A phenylalanine sitting on a strand is the landmark of this site on the LytR/AlgR family response regulator transcription factor from Spirosoma sp. KNUC1025. Leucine, methionine and proline add more nonpolar surface, and several arginines supply charge. The binder is a 63-residue minibinder with three helices. All structures and outcomes here are computed rather than measured, so real binding may differ.

Target sequence: MVTPSQDDLPDHVPGYRLIHDAQRIVRLEGKGNYTLVYLLDHARPILVSYTLKRFEAHLPTYIRIHRSALINPAYVSQVSRATPRLMFVKLTTGESMPVSRHRMQVTSIRLNRKKPVRFFYHFSSLPTF

Starting binder: MKEKARRALKWLGGNTPEAMRLFLKYMRELMREYKDSGDPDPEDIEAMGDMIRLLEERLREAQ

This is the structural model for those sequences.
Amino acid sequence: MVTPSQDDLPDHVPGYRLIHDAQRIVRLEGKGNYTLVYLLDHARPILVSYTLKRFEAHLPTYIRIHRSALINPAYVSQVSRATPRLMFVKLTTGESMPVSRHRMQVTSIRLNRKKPVRFFYHFSSLPTF
Amino acid sequence: MKEKARRALKWLGGNTPEAMRLFLKYMRELMREYKDSGDPDPEDIEAMGDMIRLLEERLREAQ
Repeated sequence: MVTPSQDDLPDHVPGYRLIHDAQRIVRLEGKGNYTLVYLLDHARPILVSYTLKRFEAHLPTYIRIHRSALINPAYVSQVSRATPRLMFVKLTTGESMPVSRHRMQVTSIRLNRKKPVRFFYHFSSLPTF
Repeated sequence: MKEKARRALKWLGGNTPEAMRLFLKYMRELMREYKDSGDPDPEDIEAMGDMIRLLEERLREAQ
């Protein structure tokens, strides 16, 4: 069922209510005291007066891949280790995002638990320092 | 280093300029944070820089 006026979502929707509609959230982007919430099939994100840290606390299945990026693993289509020290995720939206170095191992483990469509790009012959 | 960056760009595929700008934004933020960390590896800095430079070239060509 489609809600009326999906294109008219308010600029400020309380974070609590967005958590109840979390299945439609693709990713969240931190902007200081605000968060941009990217919804499935919406061209424009919703700006919410809620920090990324607070969203992360209420969305425990989501993965913090960057200090300013929280992703919904349900929308991860591919994962790649471009180098031993660089990891990327590709979302079903076609967007690719790098994972910060500190978060690579946890991100890999958590995405394996969700059993996404997996694609690993390894440079196994490359040296590690 | 150039070969690693080239392979990563190939994996990104036919991303739109908007998607490339998003990736570039986060790559620049990652590199800055890594440079400011306690013990950055110069080879990692160089690899990130190569990738940023190649992405910037690709973005200019797509405009």

That landmark is target Phe88, initially touched by binder Ala8, Trp11, Phe23 and Met51. Helix 2 runs across target Met97 and Pro98 toward His66 and Arg67, while binder Asp41 and Asp44 pair with target Arg85. Replacements are always in the binder, and each variant is compared with the working design, meaning the best so far.

The W11V/L30M variant is predicted to bring no gain and no loss. Valine gives up the tryptophan's broad packing on target Gln78 to Ser80 and Phe88 to Lys90, but keeps the backbone hydrogen bond to Lys90. Methionine stays on target Pro98 and Ser100 and loses His66. The big ring at 11 looks dispensable, though the starting design stays in place.

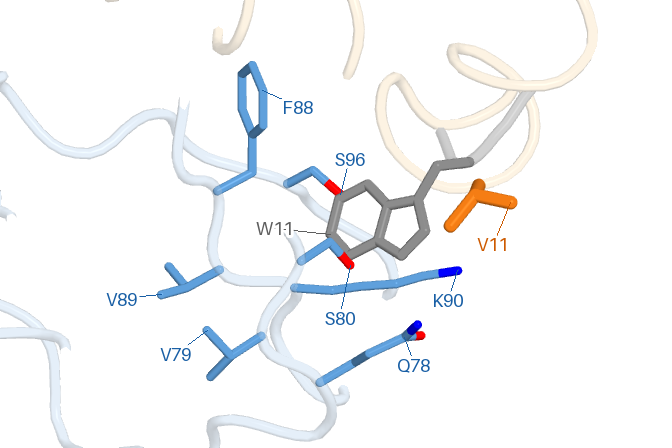
W11V near target Gln78, Phe88 and Lys90, with the old side chain gray, the new one orange and target residues blue. Dashes in these pictures mark polar contacts in a single prediction; only those that persist from model to model count as bonds in the text.

The predicted outcome of L12F/A19F/Y26F for target engagement is a loss. Two lightly contacting positions receive bulky rings, and binder Tyr26 loses the hydroxyl that bonds to the backbone of target Ser68. No reliable pose emerges, so I can't separate crowding from the missing bond.

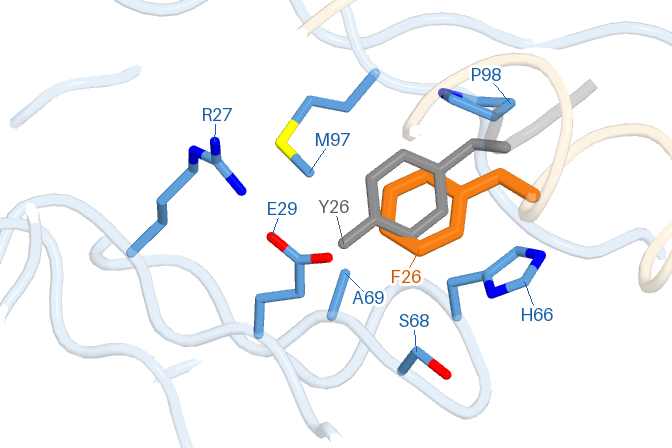
Y26F beside target His66, Ser68, Met97 and Pro98.

Looking at F23H/D41E/E43Q, the computed binding verdict is unfavorable. Binder Phe23 lies against target Phe88 and Ser96 to Pro98, a largely nonpolar patch that may suit histidine less well. Binder Asp41 pairs with target Arg85, and position 43 has no steady partner. The new contacts are too uncertain to assign blame.

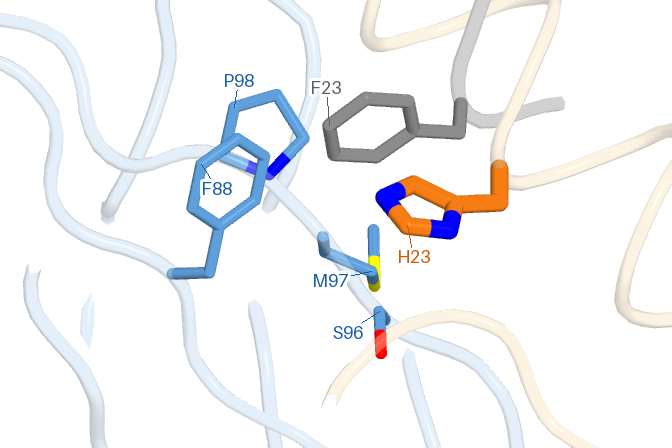
F23H among target Phe88, Ser96, Met97 and Pro98.

What A8W/F23Y/K25Y does to modelled binding is weaken it. It enlarges two side chains facing target Phe88 and removes the charge that pairs binder Lys25 with target Glu29. Either effect could cost something, but the variant cannot be placed with confidence.

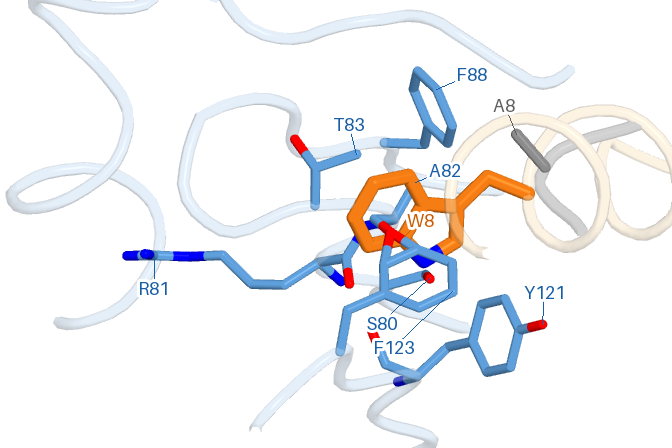
A8W overlaid on the earlier pose, near target Ala82, Thr83 and Phe88.

Bottom line on K25R/M27L/L30Q: poorer predicted binding. In helix 2, arginine preserves the charge at 25, leucine puts a branched chain where methionine meets target Pro98, and glutamine brings an amide where leucine meets target His66, Pro98 and Ser100. That added polarity is a plausible cost, with no dependable pose to check it against.

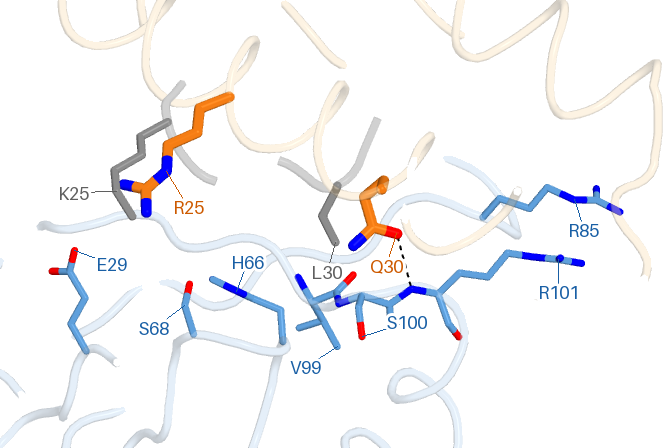
L30Q and K25R with target Glu29, His66 and Ser100.

The F23S/L30V variant comes out about even in predicted binding and is not adopted. Both replacements shrink side chains that rest on target Pro98, so you might expect a penalty. The pose is uncertain, and the contacts don't explain this tolerance.

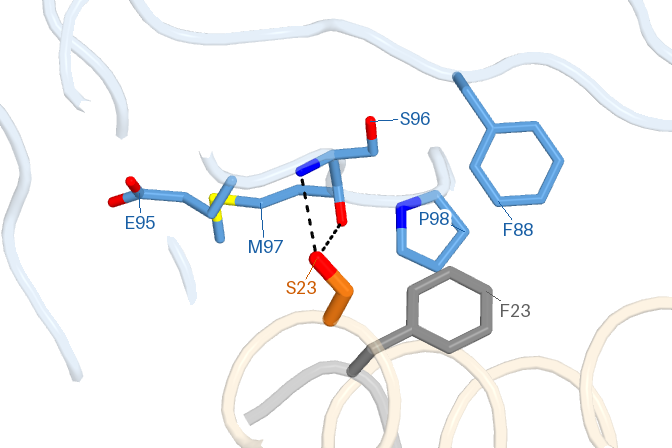
F23S facing target Phe88, Met97 and Pro98.

For N15Y/L22T/M27L, the expected outcome is a loss of engagement. Loop residue Asn15 has no steady contact, whereas binder Leu22 leans on target Arg27 and Glu95, and binder Met27 on target Pro98. Threonine offers less reach and suits helices less well. M27L has also appeared in another losing combination, but without a trustworthy pose neither suspicion is settled.

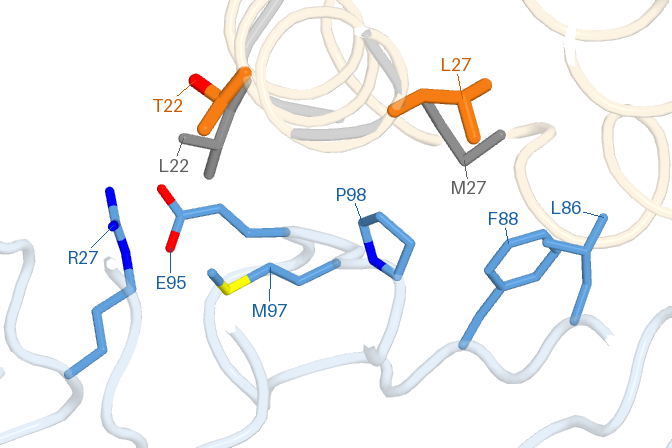
L22T and M27L overlaid on the earlier pose, with target Arg27, Glu95 and Pro98.

Looking at W11Y/L22P, the predicted verdict is unfavorable. Tyrosine keeps a ring at the position covering target Phe88 and Lys90, while proline replaces the leucine against target Arg27 and Glu95. Proline lacks the backbone NH that helices use, so I suspect distortion of helix 2, although the placement is unresolved.

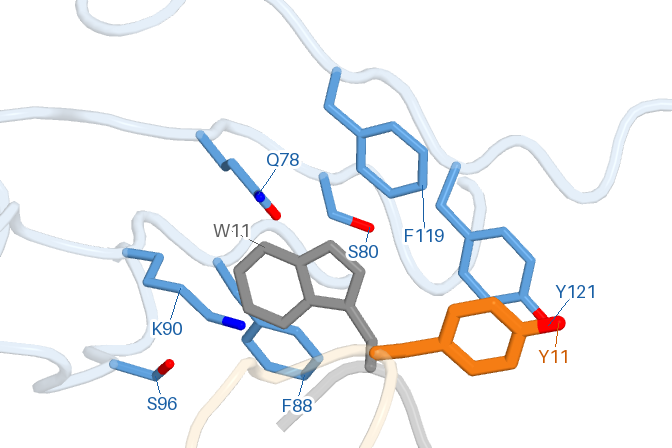
W11Y overlaid on the earlier pose, near target Gln78, Phe88 and Lys90.

What E29D/M48F does to computed binding is leave it about as is. The shorter acid at binder position 29 trades a hydrogen bond to target Ser68 for one to His66 and a salt bridge with Arg67. Phenylalanine meets target Leu86 just as methionine does. Neither replacement is carried forward.

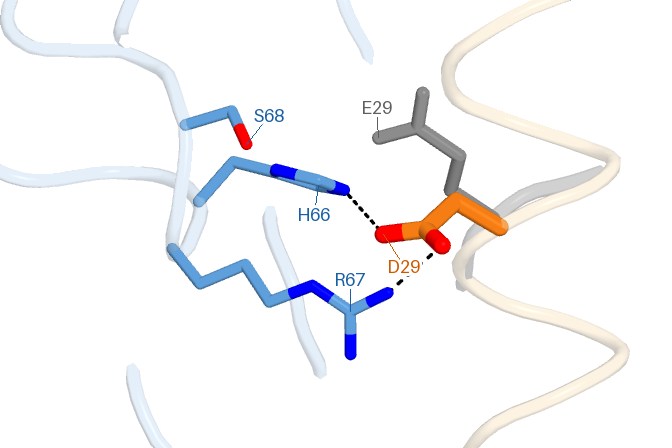
E29D beside target His66, Arg67 and Ser68.

Bottom line on W11E/L30F/D41E: greatly improved predicted binding, making this the working design. The pose shifts, and binder Phe30 leaves target His66 to spread across Leu86, Pro98, Val99 and Ser100. Binder Glu11 keeps only the backbone bond to target Lys90, and binder Glu41 rests against target Arg85 without the former salt bridge. Binder Asp44 also picks up target Thr83 and Leu86, while binder Tyr34 loses its bond to target Arg101. Broader packing at 30 is an attractive explanation, but the three replacements come as a set.

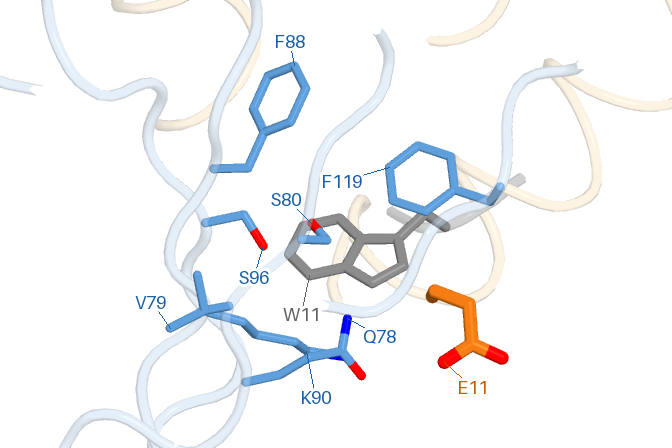
W11E near target Gln78, Ser80, Phe88 and Lys90.

The K4I/Y26L/E33D variant is one to drop, as it is predicted to bind worse. Leucine at 26 holds target Met97 and Pro98 but no longer reaches His66 or Ala69. Position 4 moves from target Tyr121 to Ala82, and the acid at 33 keeps its salt bridge with target Arg67. Reduced coverage at 26, with no polar contact in exchange, may contribute.

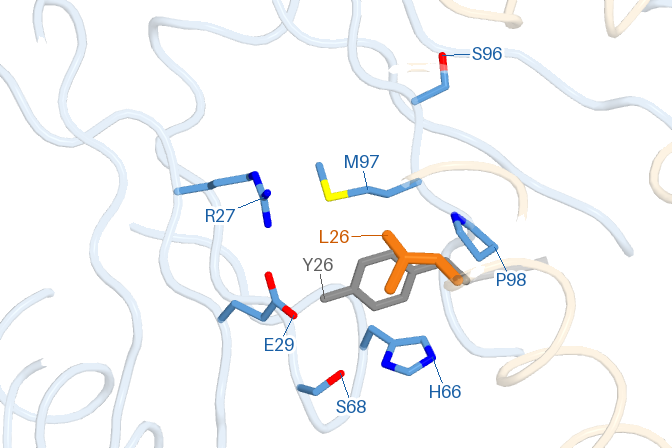
Y26L with target His66, Met97 and Pro98.

The computed outcome of K25Y/E43Y/D44Y for engagement is a large loss, with no credible pose. Tyrosine cannot reproduce the salt bridges from binder Lys25 to target Glu29 or from binder Asp44 to target Arg85. The aspartate also bonds to target Thr83 and touches Leu86, making it a likelier source of trouble than the unengaged position 43.

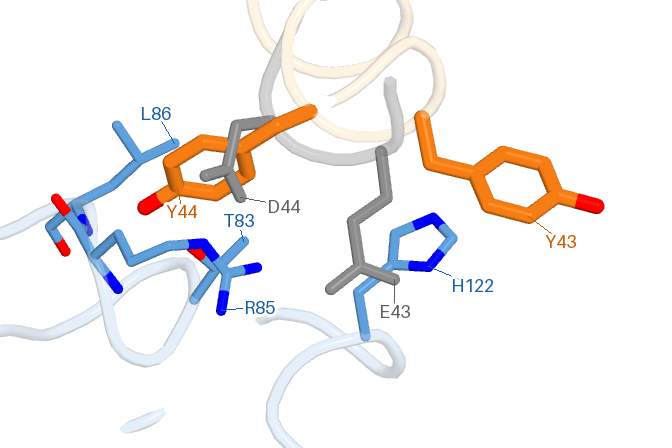
D44Y and E43Y overlaid on the earlier pose, near target Thr83, Arg85 and Leu86.

Looking at A19E/Y26F, the modelled verdict is unfavorable. The binder shifts, and position 19 moves from target Glu95 to Gly94, perhaps because the two acids repel. The ring at 26 keeps target Met97 but loses His66, Ala69 and Pro98, and binder Met27 comes off that proline too. New contacts from helix 1 to target Ser80 apparently don't compensate.

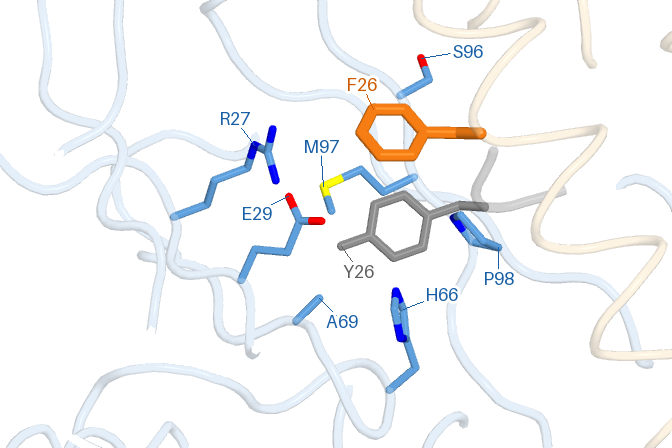
Y26F near target His66, Ala69, Met97 and Pro98.

What E11S/F30Q/E43D does to predicted binding is weaken it sharply. Position 11 binds through its backbone and 43 has no steady partner, so suspicion falls on swapping the ring over target Leu86 and Pro98 for an amide. That fits the earlier glutamine at 30, though again no pose can be trusted.

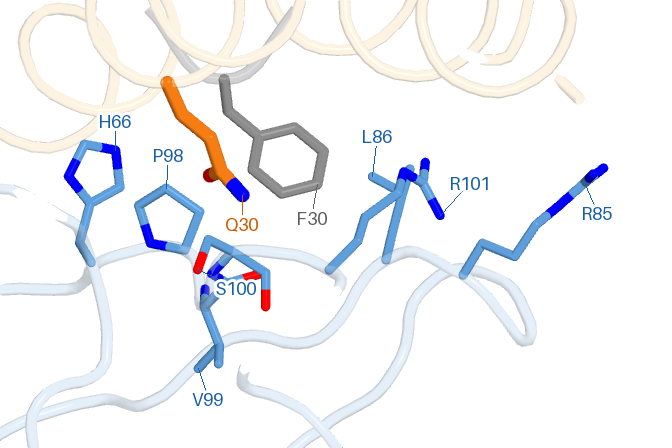
F30Q among target Leu86, Pro98, Val99 and Ser100.

Bottom line on E11R/G14D/F23I: much poorer expected binding. The charge at 11 reverses, a flexible loop glycine grazing target Gly94 becomes an acid, and the ring against target Phe88, Ser96 and Pro98 disappears. The new arrangement is uncertain, and since serine at 23 is tolerated in an earlier combination, I wouldn't blame ring loss alone.

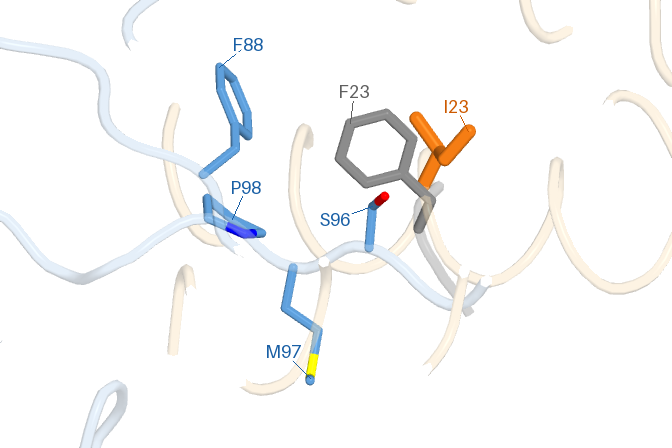
F23I overlaid on the earlier pose, facing target Phe88, Ser96 and Pro98.

The Y26R/A47L variant is a keeper, predicted to bind far better, and becomes the working design. In a shifted pose, arginine leaves target His66 and Ala69, stays on Met97 and Pro98, and adds a salt bridge to Glu95 and a hydrogen bond to the Ser96 backbone. Its long stem and charged tip seem to suit this mixed surface despite nearby target Arg27. Position 47 moves from target Phe120 to Ala82. Elsewhere, binder Glu11 pairs with target Arg118 and binder Glu33 bonds to target His66, while binder Lys25 loses its salt bridge. Neither replacement can take sole credit.

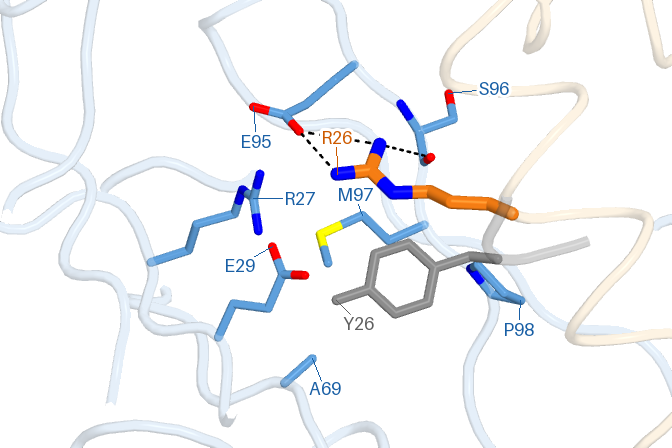
Y26R with target Arg27, Glu95, Ser96 and Met97.

The predicted outcome of A8V/L12M/L22F for engagement is an improvement, and all three join the working design. Valine leaves target Phe120 for Ala82 and Phe88. Methionine keeps the backbone bond to target Ser96 and covers Gln78 to Ser80, Phe88 and Lys90, much of the original tryptophan's footprint. Where leucine at 22 only brushes target Glu95, phenylalanine lies against Arg27 and Glu95 to Met97. Fuller coverage of the strands probably helps. Meanwhile binder Arg26 switches its salt bridge to target Glu29, binder Asp39 gains one with target Arg101, and binder Glu11 loses its own.

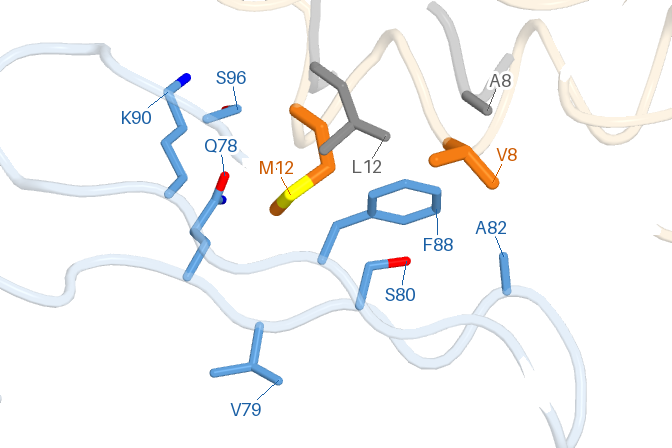
L12M and A8V beside target Gln78, Ala82, Phe88 and Lys90.

Looking at M12P/L47F, the computed verdict is strongly unfavorable. Proline loses the methionine's packing and its bond to target Ser96, leaving a backbone bond to Lys90. Phenylalanine at 47 turns glancing contacts into packing on target Ala82, Leu86 and Phe88, but binder Val8 and Met51 both lose that phenylalanine. A disturbed helix 1 or competition from the new ring could be responsible.

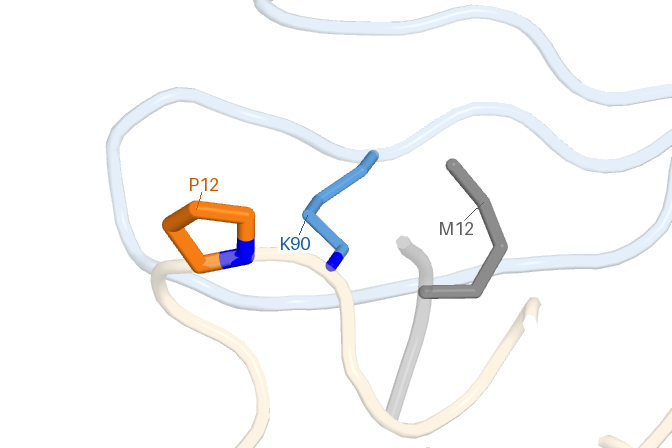
M12P near target Lys90, with the old binder overlaid on the new pose.

What K4H/I52V/R53Q does to predicted binding is leave it essentially unchanged, so the working design stands. Histidine makes the same hydrogen bond as lysine to the backbone of target Ala82, and positions 52 and 53 in helix 3 have no steady target contact before or after.

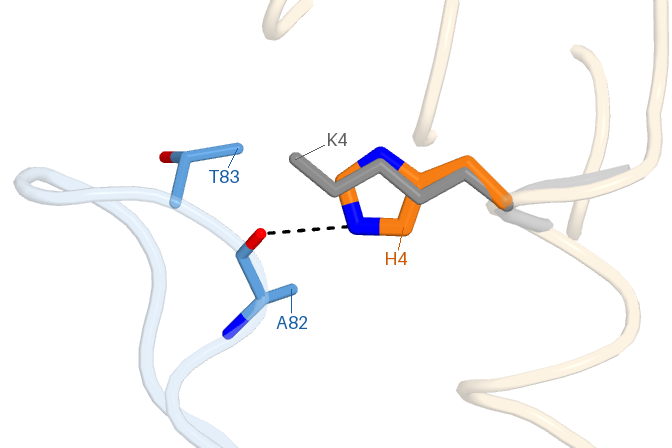
K4H beside target Ala82 and Thr83.

The best design overall carries A8V, W11E, L12M, L22F, Y26R, L30F, D41E and A47L. Its interface is modelled with confidence, and it is predicted to bind far better than the start.

Final binder: MKEKARRVLKEMGGNTPEAMRFFLKRMREFMREYKDSGDPEPEDIELMGDMIRLLEERLREAQ

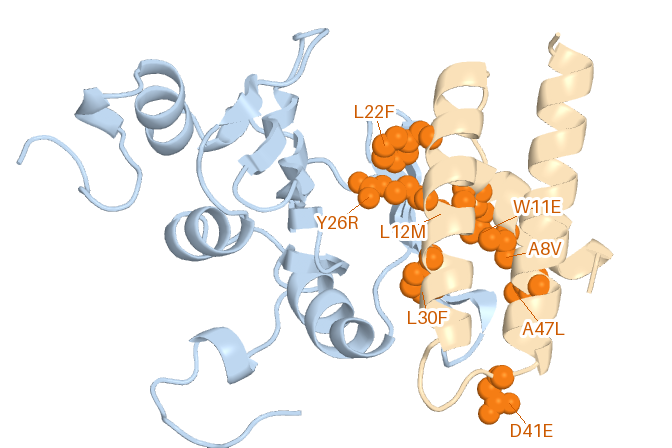
The final complex, with the target pale blue, the binder pale orange and side chains that differ from the start as orange spheres.

For this target, the predictions favor broad nonpolar coverage of the strands. Binder Val8, Met12, Phe23, Met27 and Met51 surround target Phe88, an aromatic ring at 22 covers target Glu95 to Met97, and another at 30 spans target Leu86, Pro98 and Val99. At 26 they favor arginine, which can lie on target Met97 while reaching an acid, whereas position 11 binds through its backbone and needs no large ring. Around this core they favor acids, with binder Glu29 and Glu33 facing target Arg67, binder Asp39 facing target Arg101, and binder Glu43 and Asp44 facing target Arg85.

They disfavor combinations with proline at helical positions 12 or 22, glutamine at 30, leucine or phenylalanine at 26, or tyrosine in place of the charges at 25 and 44. Every variant changes several residues at once, so treat each single-position preference as an inference.